A binder for this site on a PRD domain-containing protein from Bacillota has to cover aliphatic and aromatic side chains on neighbouring helices while accommodating the charged groups among them. Burying the nonpolar surface is generally favorable, but stripping water from a charge without supplying a partner is costly. Every structure and effect described here is computed, and none is measured.

Target sequence: MTHWAYNYQKRRSCYRLSLNYALGEKSDSKDGMKYAKMIGSIVNLVRYTLNMKMDQENIHYSRFITHVKFFVERFYADKLLSDQEKMLFEQIAHLYPQAMDVAFKIKDYIKQVHSIVIPNDELTYLAVHIHRLISYQQLK

Starting binder, a helical minibinder of 76 residues: DSKEEKSLKQLIDQILDADSPSELKKLAKKVKKFAKKIGDHAHEHGDEDGEILINLIPLAFFFVARLVADYSDDDQ

Here is the predicted structure of the unmutated complex.
Amino acid sequence: MTHWAYNYQKRRSCYRLSLNYALGEKSDSKDGMKYAKMIGSIVNLVRYTLNMKMDQENIHYSRFITHVKFFVERFYADKLLSDQEKMLFEQIAHLYPQAMDVAFKIKDYIKQVHSIVIPNDELTYLAVHIHRLISYQQLK
Amino acid sequence: DSKEEKSLKQLIDQILDADSPSELKKLAKKVKKFAKKIGDHAHEHGDEDGEILINLIPLAFFFVARLVADYSDDDQ
């Protein structure tokens, strides 16, 4: 476990409101708490890496959290996407290199904390959603 | 840059913004029609316009299928 990720997660408890939204209004079991913690860790990593302000009223932020939630649900259900779309992965890495770099940071975090290597189709999924987040931040 | 590229990017944005299986299934039909139209058009005009669209059509199919599954599972 990286010291940075552990300490950052402890200091940024304000993300709990966004996690409650993503999980529907409640997280009432110990299993729900682990989902919320992982969603929060990924969102914080993305926010910190991209130096983003957290605007919880922003629909683009809300949508991003929802798609991280879907990834986390697949992760704990052992239903991660397989590496079936190798050409699409390469194309997205070429089209959206900044977003894919952030997706690789998420992969590294998950390997360090959970000892699991997420497959490239999940990186494609994350990178596209991260790219949309970057695009909204940079426009206007 | 083409009209088809802009239309496909808009369709992909609609897919990524959608939040119900019924909306996503309608968008899937639009992607299928678009892909058939582009396949017919590329046959007539060669491969120039199709190269940009080659990257985006698979992306549209990937996400519409993924999000239909994600939102359908969450429906329980």
């Amino acid at each position: 476990m990286t010291h940075w990720a552990y300490n950052y997660q402890k200091r940024r408890s304000c993300y709990r409101l966004s996690l409650n939204y993503a999980l529907g209004e409640k997280s009432d079991s110990k299993d729900g708490m682990k989902y919320a913690k992982m969603i929060g860790s990924i969102v914080n990593l993305v926010r910190y890496t991209l130096n983003m302000k957290m605007d919880q009223e922003n629909i683009h932020y809300s949508r991003f959290i929802t798609h991280v939630k879907f990834f986390v649900e697949r992760f704990y259900a052992d239903k991660l996407l397989s590496d079936q779309e190798k050409m699409l992965f390469e194309q997205i890495a070429h089209l959206y290199p900044q977003a894919m770099d952030v997706a690789f940071k998420i992969k590294d975090y998950i390997k360090q904390v959970h000892s699991i290597v997420i497959p490239n189709d999940e990186l494609t999924y994350l990178a596209v959603h991260i790219h949309r987040l970057i695009s909204y931040q940079q426009l206007k | 840059d083409s009209k088809e590229e802009k239309s496909l990017k808009q369709l992909i944005d609609q897919i990524l913004d959608a939040d119900s299986p019924s909306e996503l299934k309608k968008l899937a039909k639009k992607v299928k029609k678009f892909a058939k139209k582009i396949g017919d058009h590329a046959h007539e005009h060669g491969d120039e316009d199709g190269e940009i669209l080659i990257n985006l059509i698979p992306l549209a199919f990937f996400f519409v299928a993924r999000l239909v599954a994600d939102y359908s599972d969450d429906d329980q």

The binder's first helix meets target Arg63 and Arg132, and its third runs across the nonpolar surface. Each candidate is built from and compared with the running best, initially the starting design.

## Candidate 1

With phenylalanine 62 to arginine, the modelled interface deteriorates. The binder's ring lies among target Leu81, Glu85, Leu88, Asp121, Thr124 and Tyr125. Arginine makes only a salt bridge to Glu85, and the binder sits differently. The ion pair apparently cannot replace the ring's broad packing.

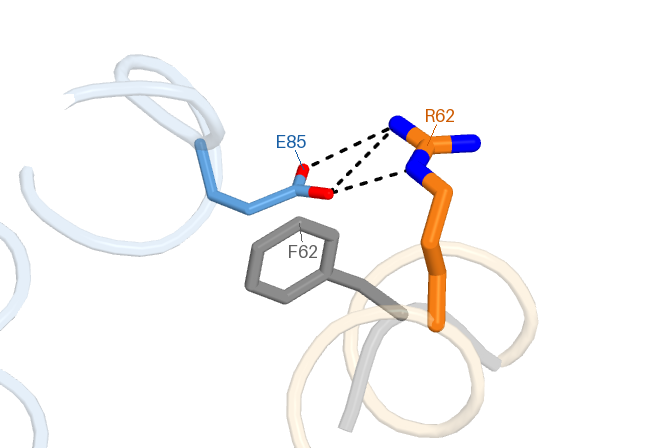
Phenylalanine 62 to arginine near target Glu85, with the old side chain gray, the new one orange and target residues blue. The close-ups each come from a single predicted structure, whose polar contacts are dashed; the description keeps to bonds found in a majority of the models.

## Candidate 2

Phenylalanine 63 to leucine is predicted to be tolerated. The binder's ring rests against target Tyr125, Val128 and His129, whereas leucine only grazes Val128. Binder Phe62 also loses target Tyr125, while binder Asp13 gains packing against target Arg132. An aromatic ring seems dispensable here, though the edit is not kept.

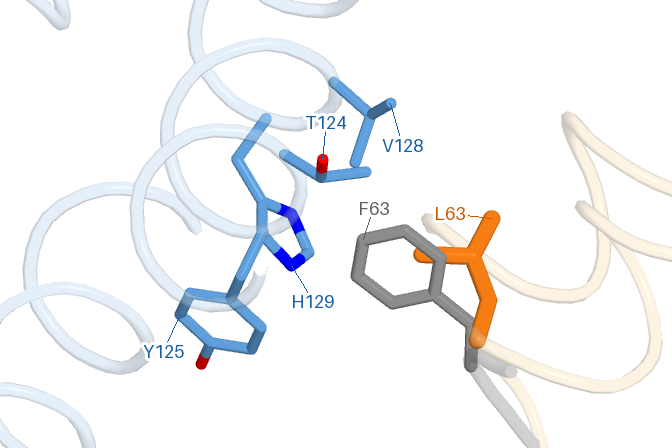
Phenylalanine 63 to leucine beside target Tyr125, Val128 and His129.

## Candidate 3

Leucine 16 to valine, aspartate 17 to valine and aspartate 74 to glycine are together predicted to be severely damaging. No reliable binding arrangement emerges. Previously, binder Leu16 lay against target Arg132, and binder Asp17 paired with target Arg63 and Arg132; position 74 had no persistent contact. Losing the acid between the arginines is a plausible cause, but is not isolated.

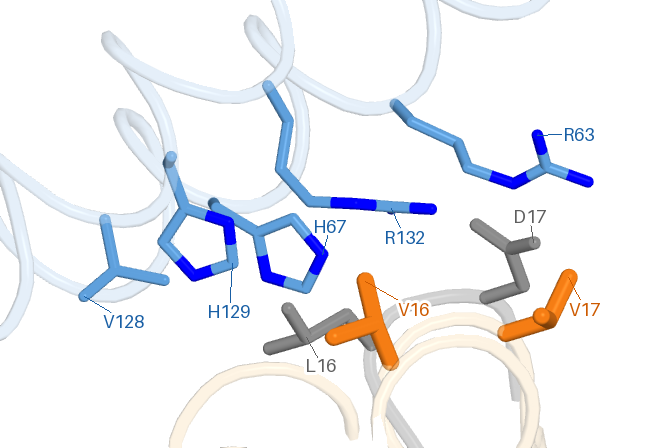
Leucine 16 to valine and aspartate 17 to valine, overlaid on the earlier pose near target Arg63 and Arg132.

## Candidate 4

With arginine 66 to valine, the modelled interface improves. The binder's arginine touches target Leu81 and Tyr125 but puts a positive charge beside target Arg74. Valine keeps the Leu81 and Tyr125 contacts, so the gain probably comes from relieving repulsion. This becomes the running best.

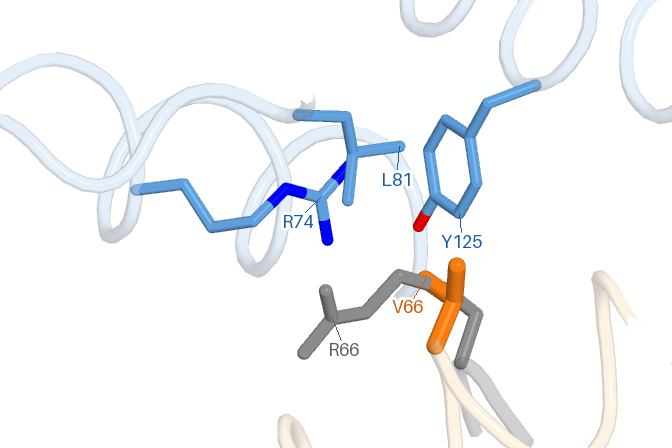
Arginine 66 to valine among target Arg74, Leu81 and Tyr125.

## Candidate 5

For phenylalanine 63 to isoleucine, aspartate 70 to glutamate and aspartate 74 to serine, the predicted effect is strongly negative. The binder shifts, and its Ile63 reaches only target Val128. Binder Glu70 still pairs with target Arg74 but approaches the like-charged Glu73, while serine gives up the salt bridge that binder Asp74 now makes to target Lys69. Any of these may contribute.

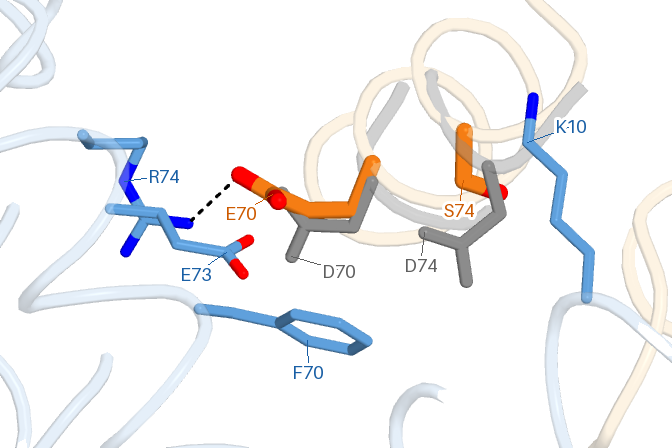
Aspartate 70 to glutamate and aspartate 74 to serine near target Phe70, Glu73 and Arg74.

## Candidate 6

Alanine 42 to leucine, glutamate 51 to arginine and phenylalanine 63 to methionine are jointly predicted to be advantageous. Binder positions 42 and 51 make no lasting target contact before or after. Flexible, nonpolar methionine keeps the ring's partners, target Tyr125, Val128 and His129. Binder Leu16 gains target Val128, while binder Leu67 loses target His67. Credit cannot be divided, and all three edits enter the running best.

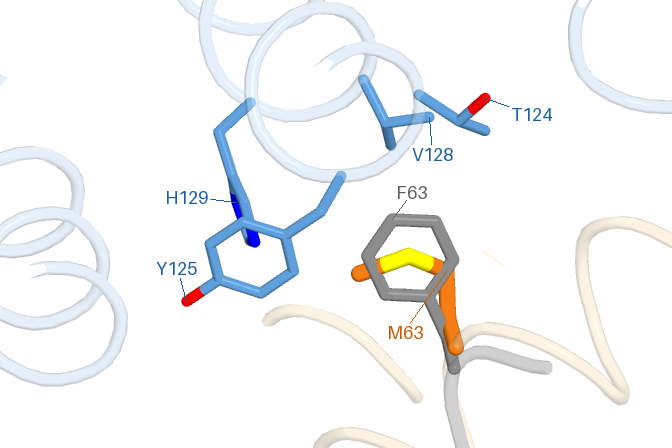
Phenylalanine 63 to methionine against target Tyr125, Val128 and His129.

## Candidate 7

With glutamate 44 to lysine, alanine 65 to arginine and aspartate 74 to alanine, the modelled interface deteriorates sharply. The binder has no dependable placement. Of these positions, only 74 was in steady contact, with target Phe70. Each edit also makes the binder more positive, which may suit this arginine-bearing site poorly.

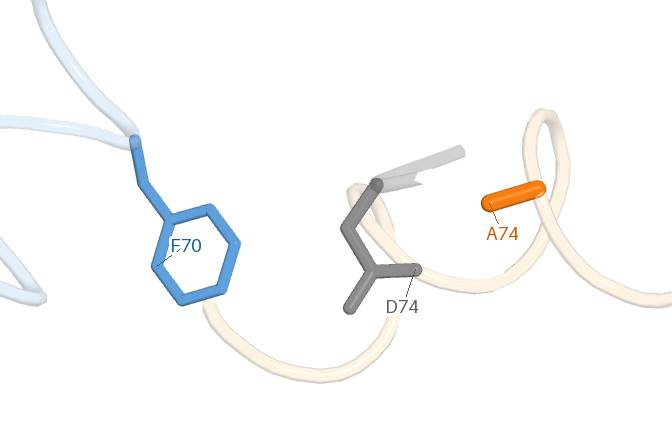
Aspartate 74 to alanine, overlaid on the earlier pose beside target Phe70.

## Candidate 8

Aspartate 74 to alanine alone is predicted to be tolerated. Contact with target Phe70 becomes marginal, and binder Leu67 regains target His67. The previous loss therefore seems to require one or both of the other edits. The running best is unchanged.

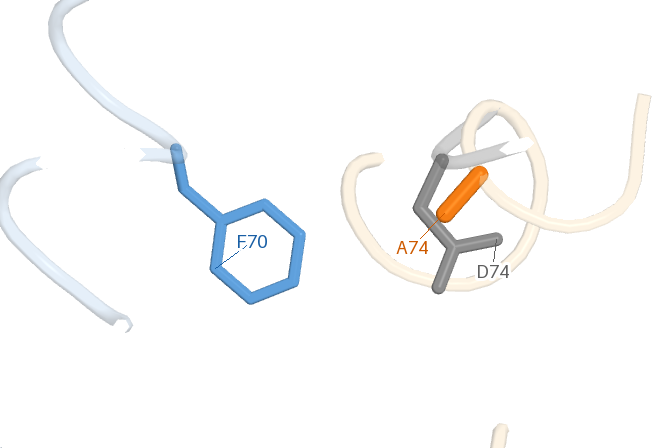
Aspartate 74 to alanine next to target Phe70.

## Candidate 9

The predicted effect of glutamate 44 to lysine with leucine 59 to isoleucine is negative. Binder position 44, in a loop, stays off the interface. Binder Leu59 lies against target Ile92 and Val128, whereas isoleucine meets Leu88 and Ile92. Altered packing is a possible cause, though this pair cannot establish it.

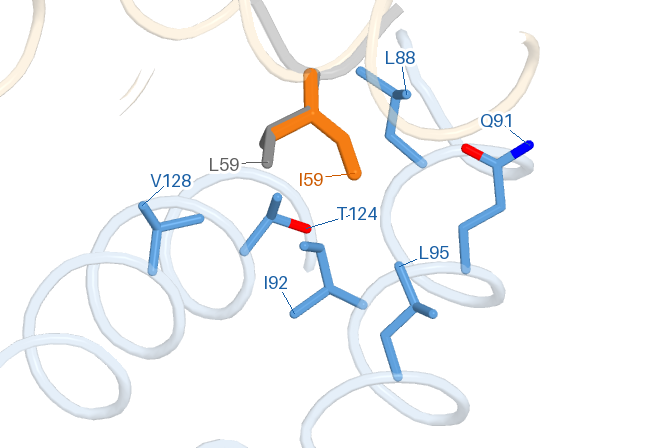
Leucine 59 to isoleucine among target Leu88, Ile92 and Val128.

## Candidate 10

Serine 22 to lysine, proline 58 to asparagine and leucine 59 to isoleucine are predicted to be damaging in combination. Binder position 22 stays clear of the target. Asparagine brushes target Leu88, as proline did, and also Gln91. Isoleucine here keeps target Ile92 and Val128 and adds Tyr96, so lost contacts do not explain the result.

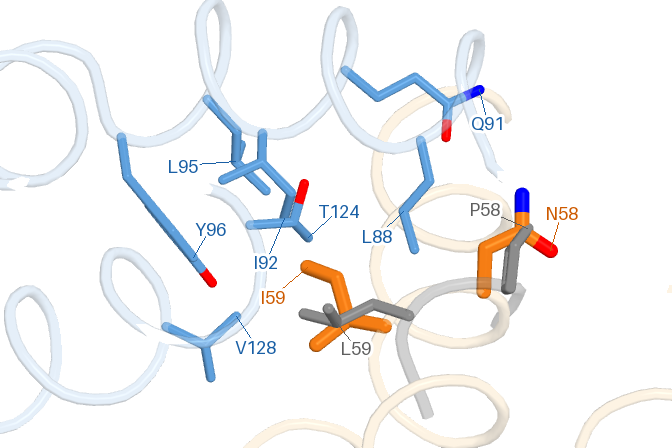
Leucine 59 to isoleucine and proline 58 to asparagine near target Leu88, Gln91, Ile92, Tyr96 and Val128.

## Candidate 11

With leucine 59 to isoleucine alone, the modelled interface deteriorates. The side chain again trades target Val128 for Leu88. This edit could account for both preceding losses. Since one of those retains Val128, the likelier common cause is isoleucine's branching next to the backbone, which suits helices less well and changes the packing shape.

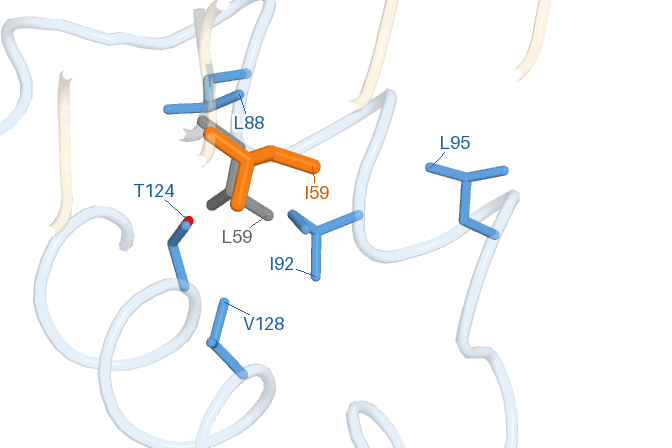
Leucine 59 to isoleucine beside target Leu88, Ile92 and Val128.

## Candidate 12

For leucine 24 to tyrosine, leucine 53 to valine and aspartate 75 to glutamate, the predicted effect is strongly negative. None of these binder positions holds a target contact before or after, so contacts offer no explanation. Replacing the leucines may disturb the binder's own helical packing.

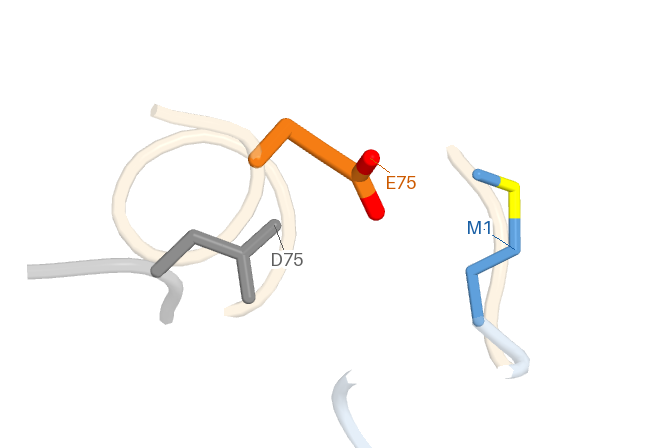
Aspartate 75 to glutamate, shown with target Met1.

## Candidate 13

Proline 58 to asparagine with aspartate 74 to alanine leaves the modelled interface about as good as before. Asparagine skims target Leu88 and Gln91, and alanine only grazes target Phe70. Both binder positions appear peripheral, and neither edit is kept.

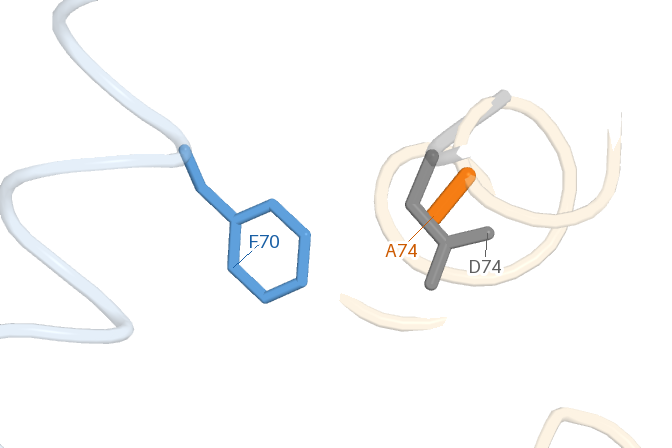
Aspartate 74 to alanine near target Phe70.

## Candidate 14

Leucine 16 to valine, leucine 67 to phenylalanine and aspartate 70 to alanine are predicted to be severely damaging. No trustworthy complex results. In the running best, binder Leu16 lies against target Val128 and Arg132 and makes a backbone hydrogen bond with His67. Binder Leu67 lightly touches target His67 and Tyr125, and binder Asp70 meets target Phe70 and pairs with Arg74. Lost packing, crowding and the missing salt bridge are all possible causes.

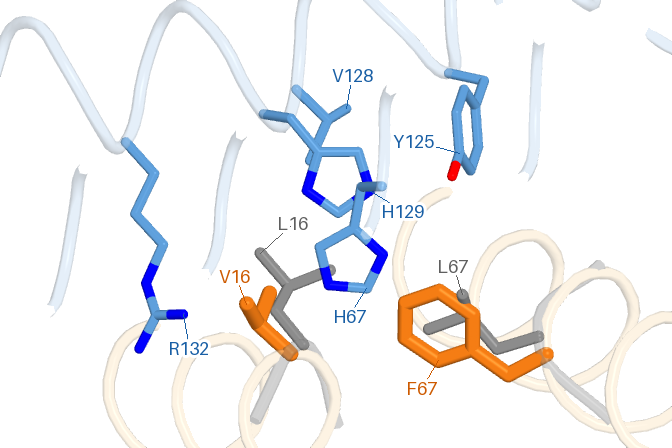
Leucine 16 to valine and leucine 67 to phenylalanine, overlaid on the earlier pose near target His67, Tyr125, Val128 and Arg132.

## Candidate 15

With phenylalanine 62 to tyrosine, the modelled interface deteriorates sharply. The binder's tyrosine hydrogen-bonds to the backbone of target Asp121 and keeps Glu85 and Leu88, but loses its packing with Leu81, Asp121, Thor124 and Tyr125. The pocket seems to fit phenylalanine closely, leaving little room for a hydroxyl.

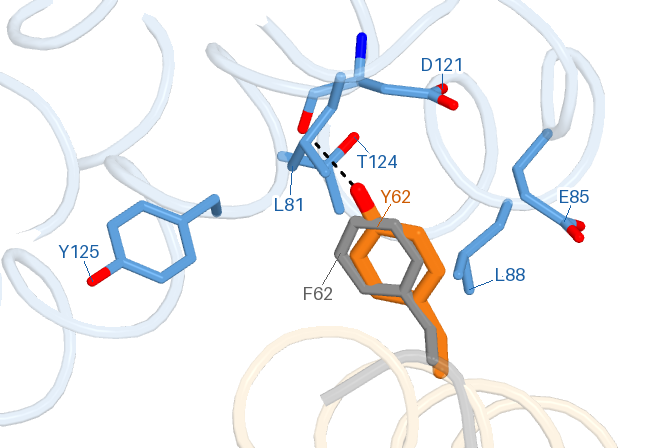
Phenylalanine 62 to tyrosine among target Leu81, Glu85, Leu88, Asp121, Thr124 and Tyr125.

## Candidate 16

The predicted effect of asparagine 55 to threonine with aspartate 73 to asparagine is positive. Threonine stays against target Gln91 without the former hydrogen bond, and binder position 73 loses its salt bridge to target Lys79. Binder Leu67 regains target His67, but that also happens in candidates that fare worse, so contacts do not explain the gain. Both edits join the running best.

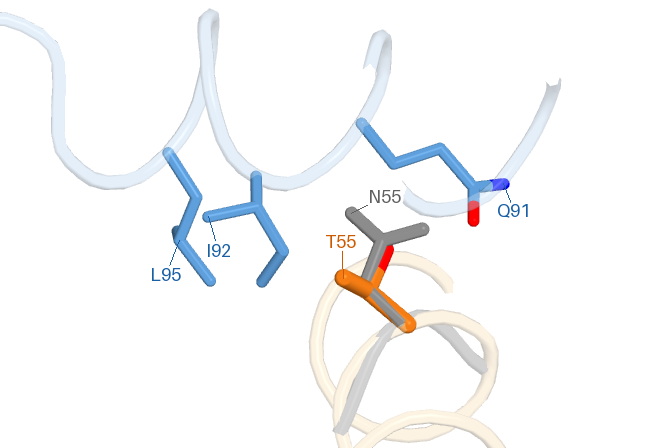
Asparagine 55 to threonine near target Gln91, Ile92 and Leu95.

## Candidate 17

Isoleucine 52 to methionine, phenylalanine 61 to tryptophan and aspartate 70 to valine are together predicted to be severely damaging. The binder cannot be placed with confidence. Its Ile52 only brushed target Leu95, and its Phe61 had no steady partner. Valine cannot form the salt bridge to target Arg74, a loss shared with candidate 14 but never tested alone.

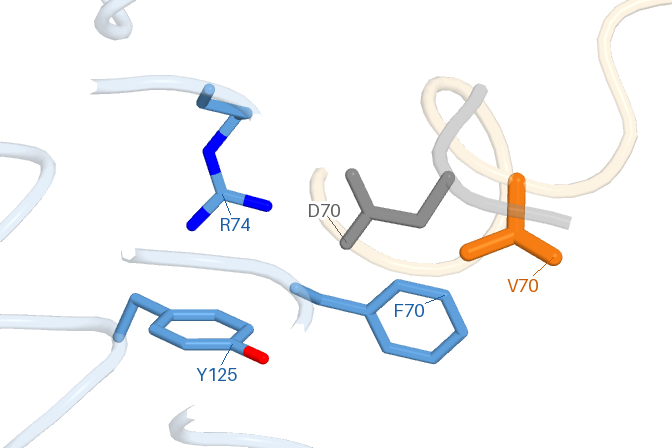
Aspartate 70 to valine, overlaid on the earlier pose near target Phe70, Arg74 and Tyr125.

## Candidate 18

With aspartate 13 to phenylalanine, leucine 56 to isoleucine and phenylalanine 62 to methionine, the modelled interface deteriorates greatly. The binder shifts. Its Phe13 lies against target His131 and Arg132 but forfeits the salt bridge and backbone hydrogen bond to Arg132. Binder position 56 loses faint contacts with target Leu95 and Tyr96, and binder Met62 retains only target Leu88 and Thr124. Lost charge pairing and an underfilled pocket may both contribute.

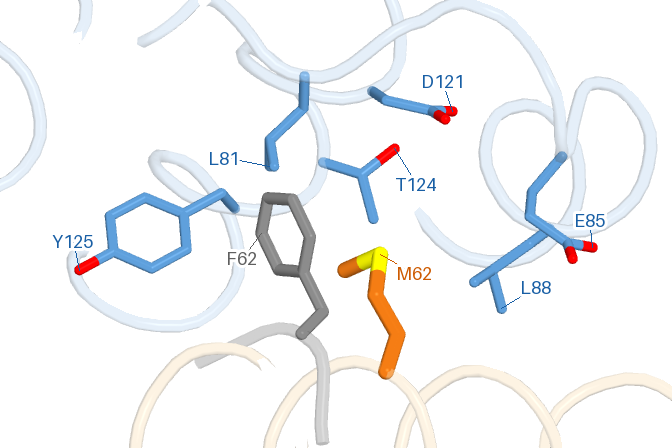
Phenylalanine 62 to methionine among target Leu81, Leu88, Thr124 and Tyr125.

## The resulting design

Candidate 16 is the best overall, with a confidently modelled interface predicted to be far better than the starting one. It carries the edits of candidates 4, 6 and 16.

Final sequence: DSKEEKSLKQLIDQILDADSPSELKKLAKKVKKFAKKIGDHLHEHGDEDGRILITLIPLAFFMVAVLVADYSNDDQ

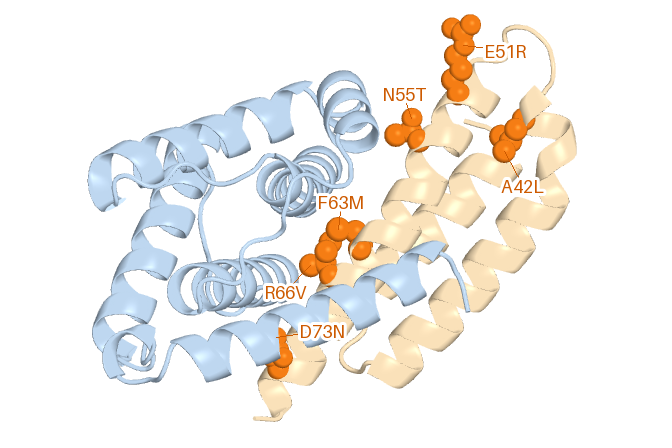
The final complex, with the target pale blue, the binder pale orange and side chains that differ from the start as orange spheres.

The predictions favor a nonpolar centre on the binder's third helix: phenylalanine at 62 in the pocket lined by target Leu81, Leu88 and Tyr125, leucine at 59 against target Ile92 and Val128, and a small uncharged residue such as valine at 66. Position 63 accepts methionine, phenylalanine or leucine.

Around this centre, they favor keeping binder Asp13 and Asp17 at the target's Arg132 and Arg63, binder Leu16 against target Val128, and binder Asp70 paired with target Arg74, although these positions are only edited in combinations. Binder positions 58 and 74 appear more permissive. The predictions argue against a positive charge beside target Arg74, isoleucine at binder position 59, and trading the packing of binder Phe62 for a salt bridge or hydrogen bond.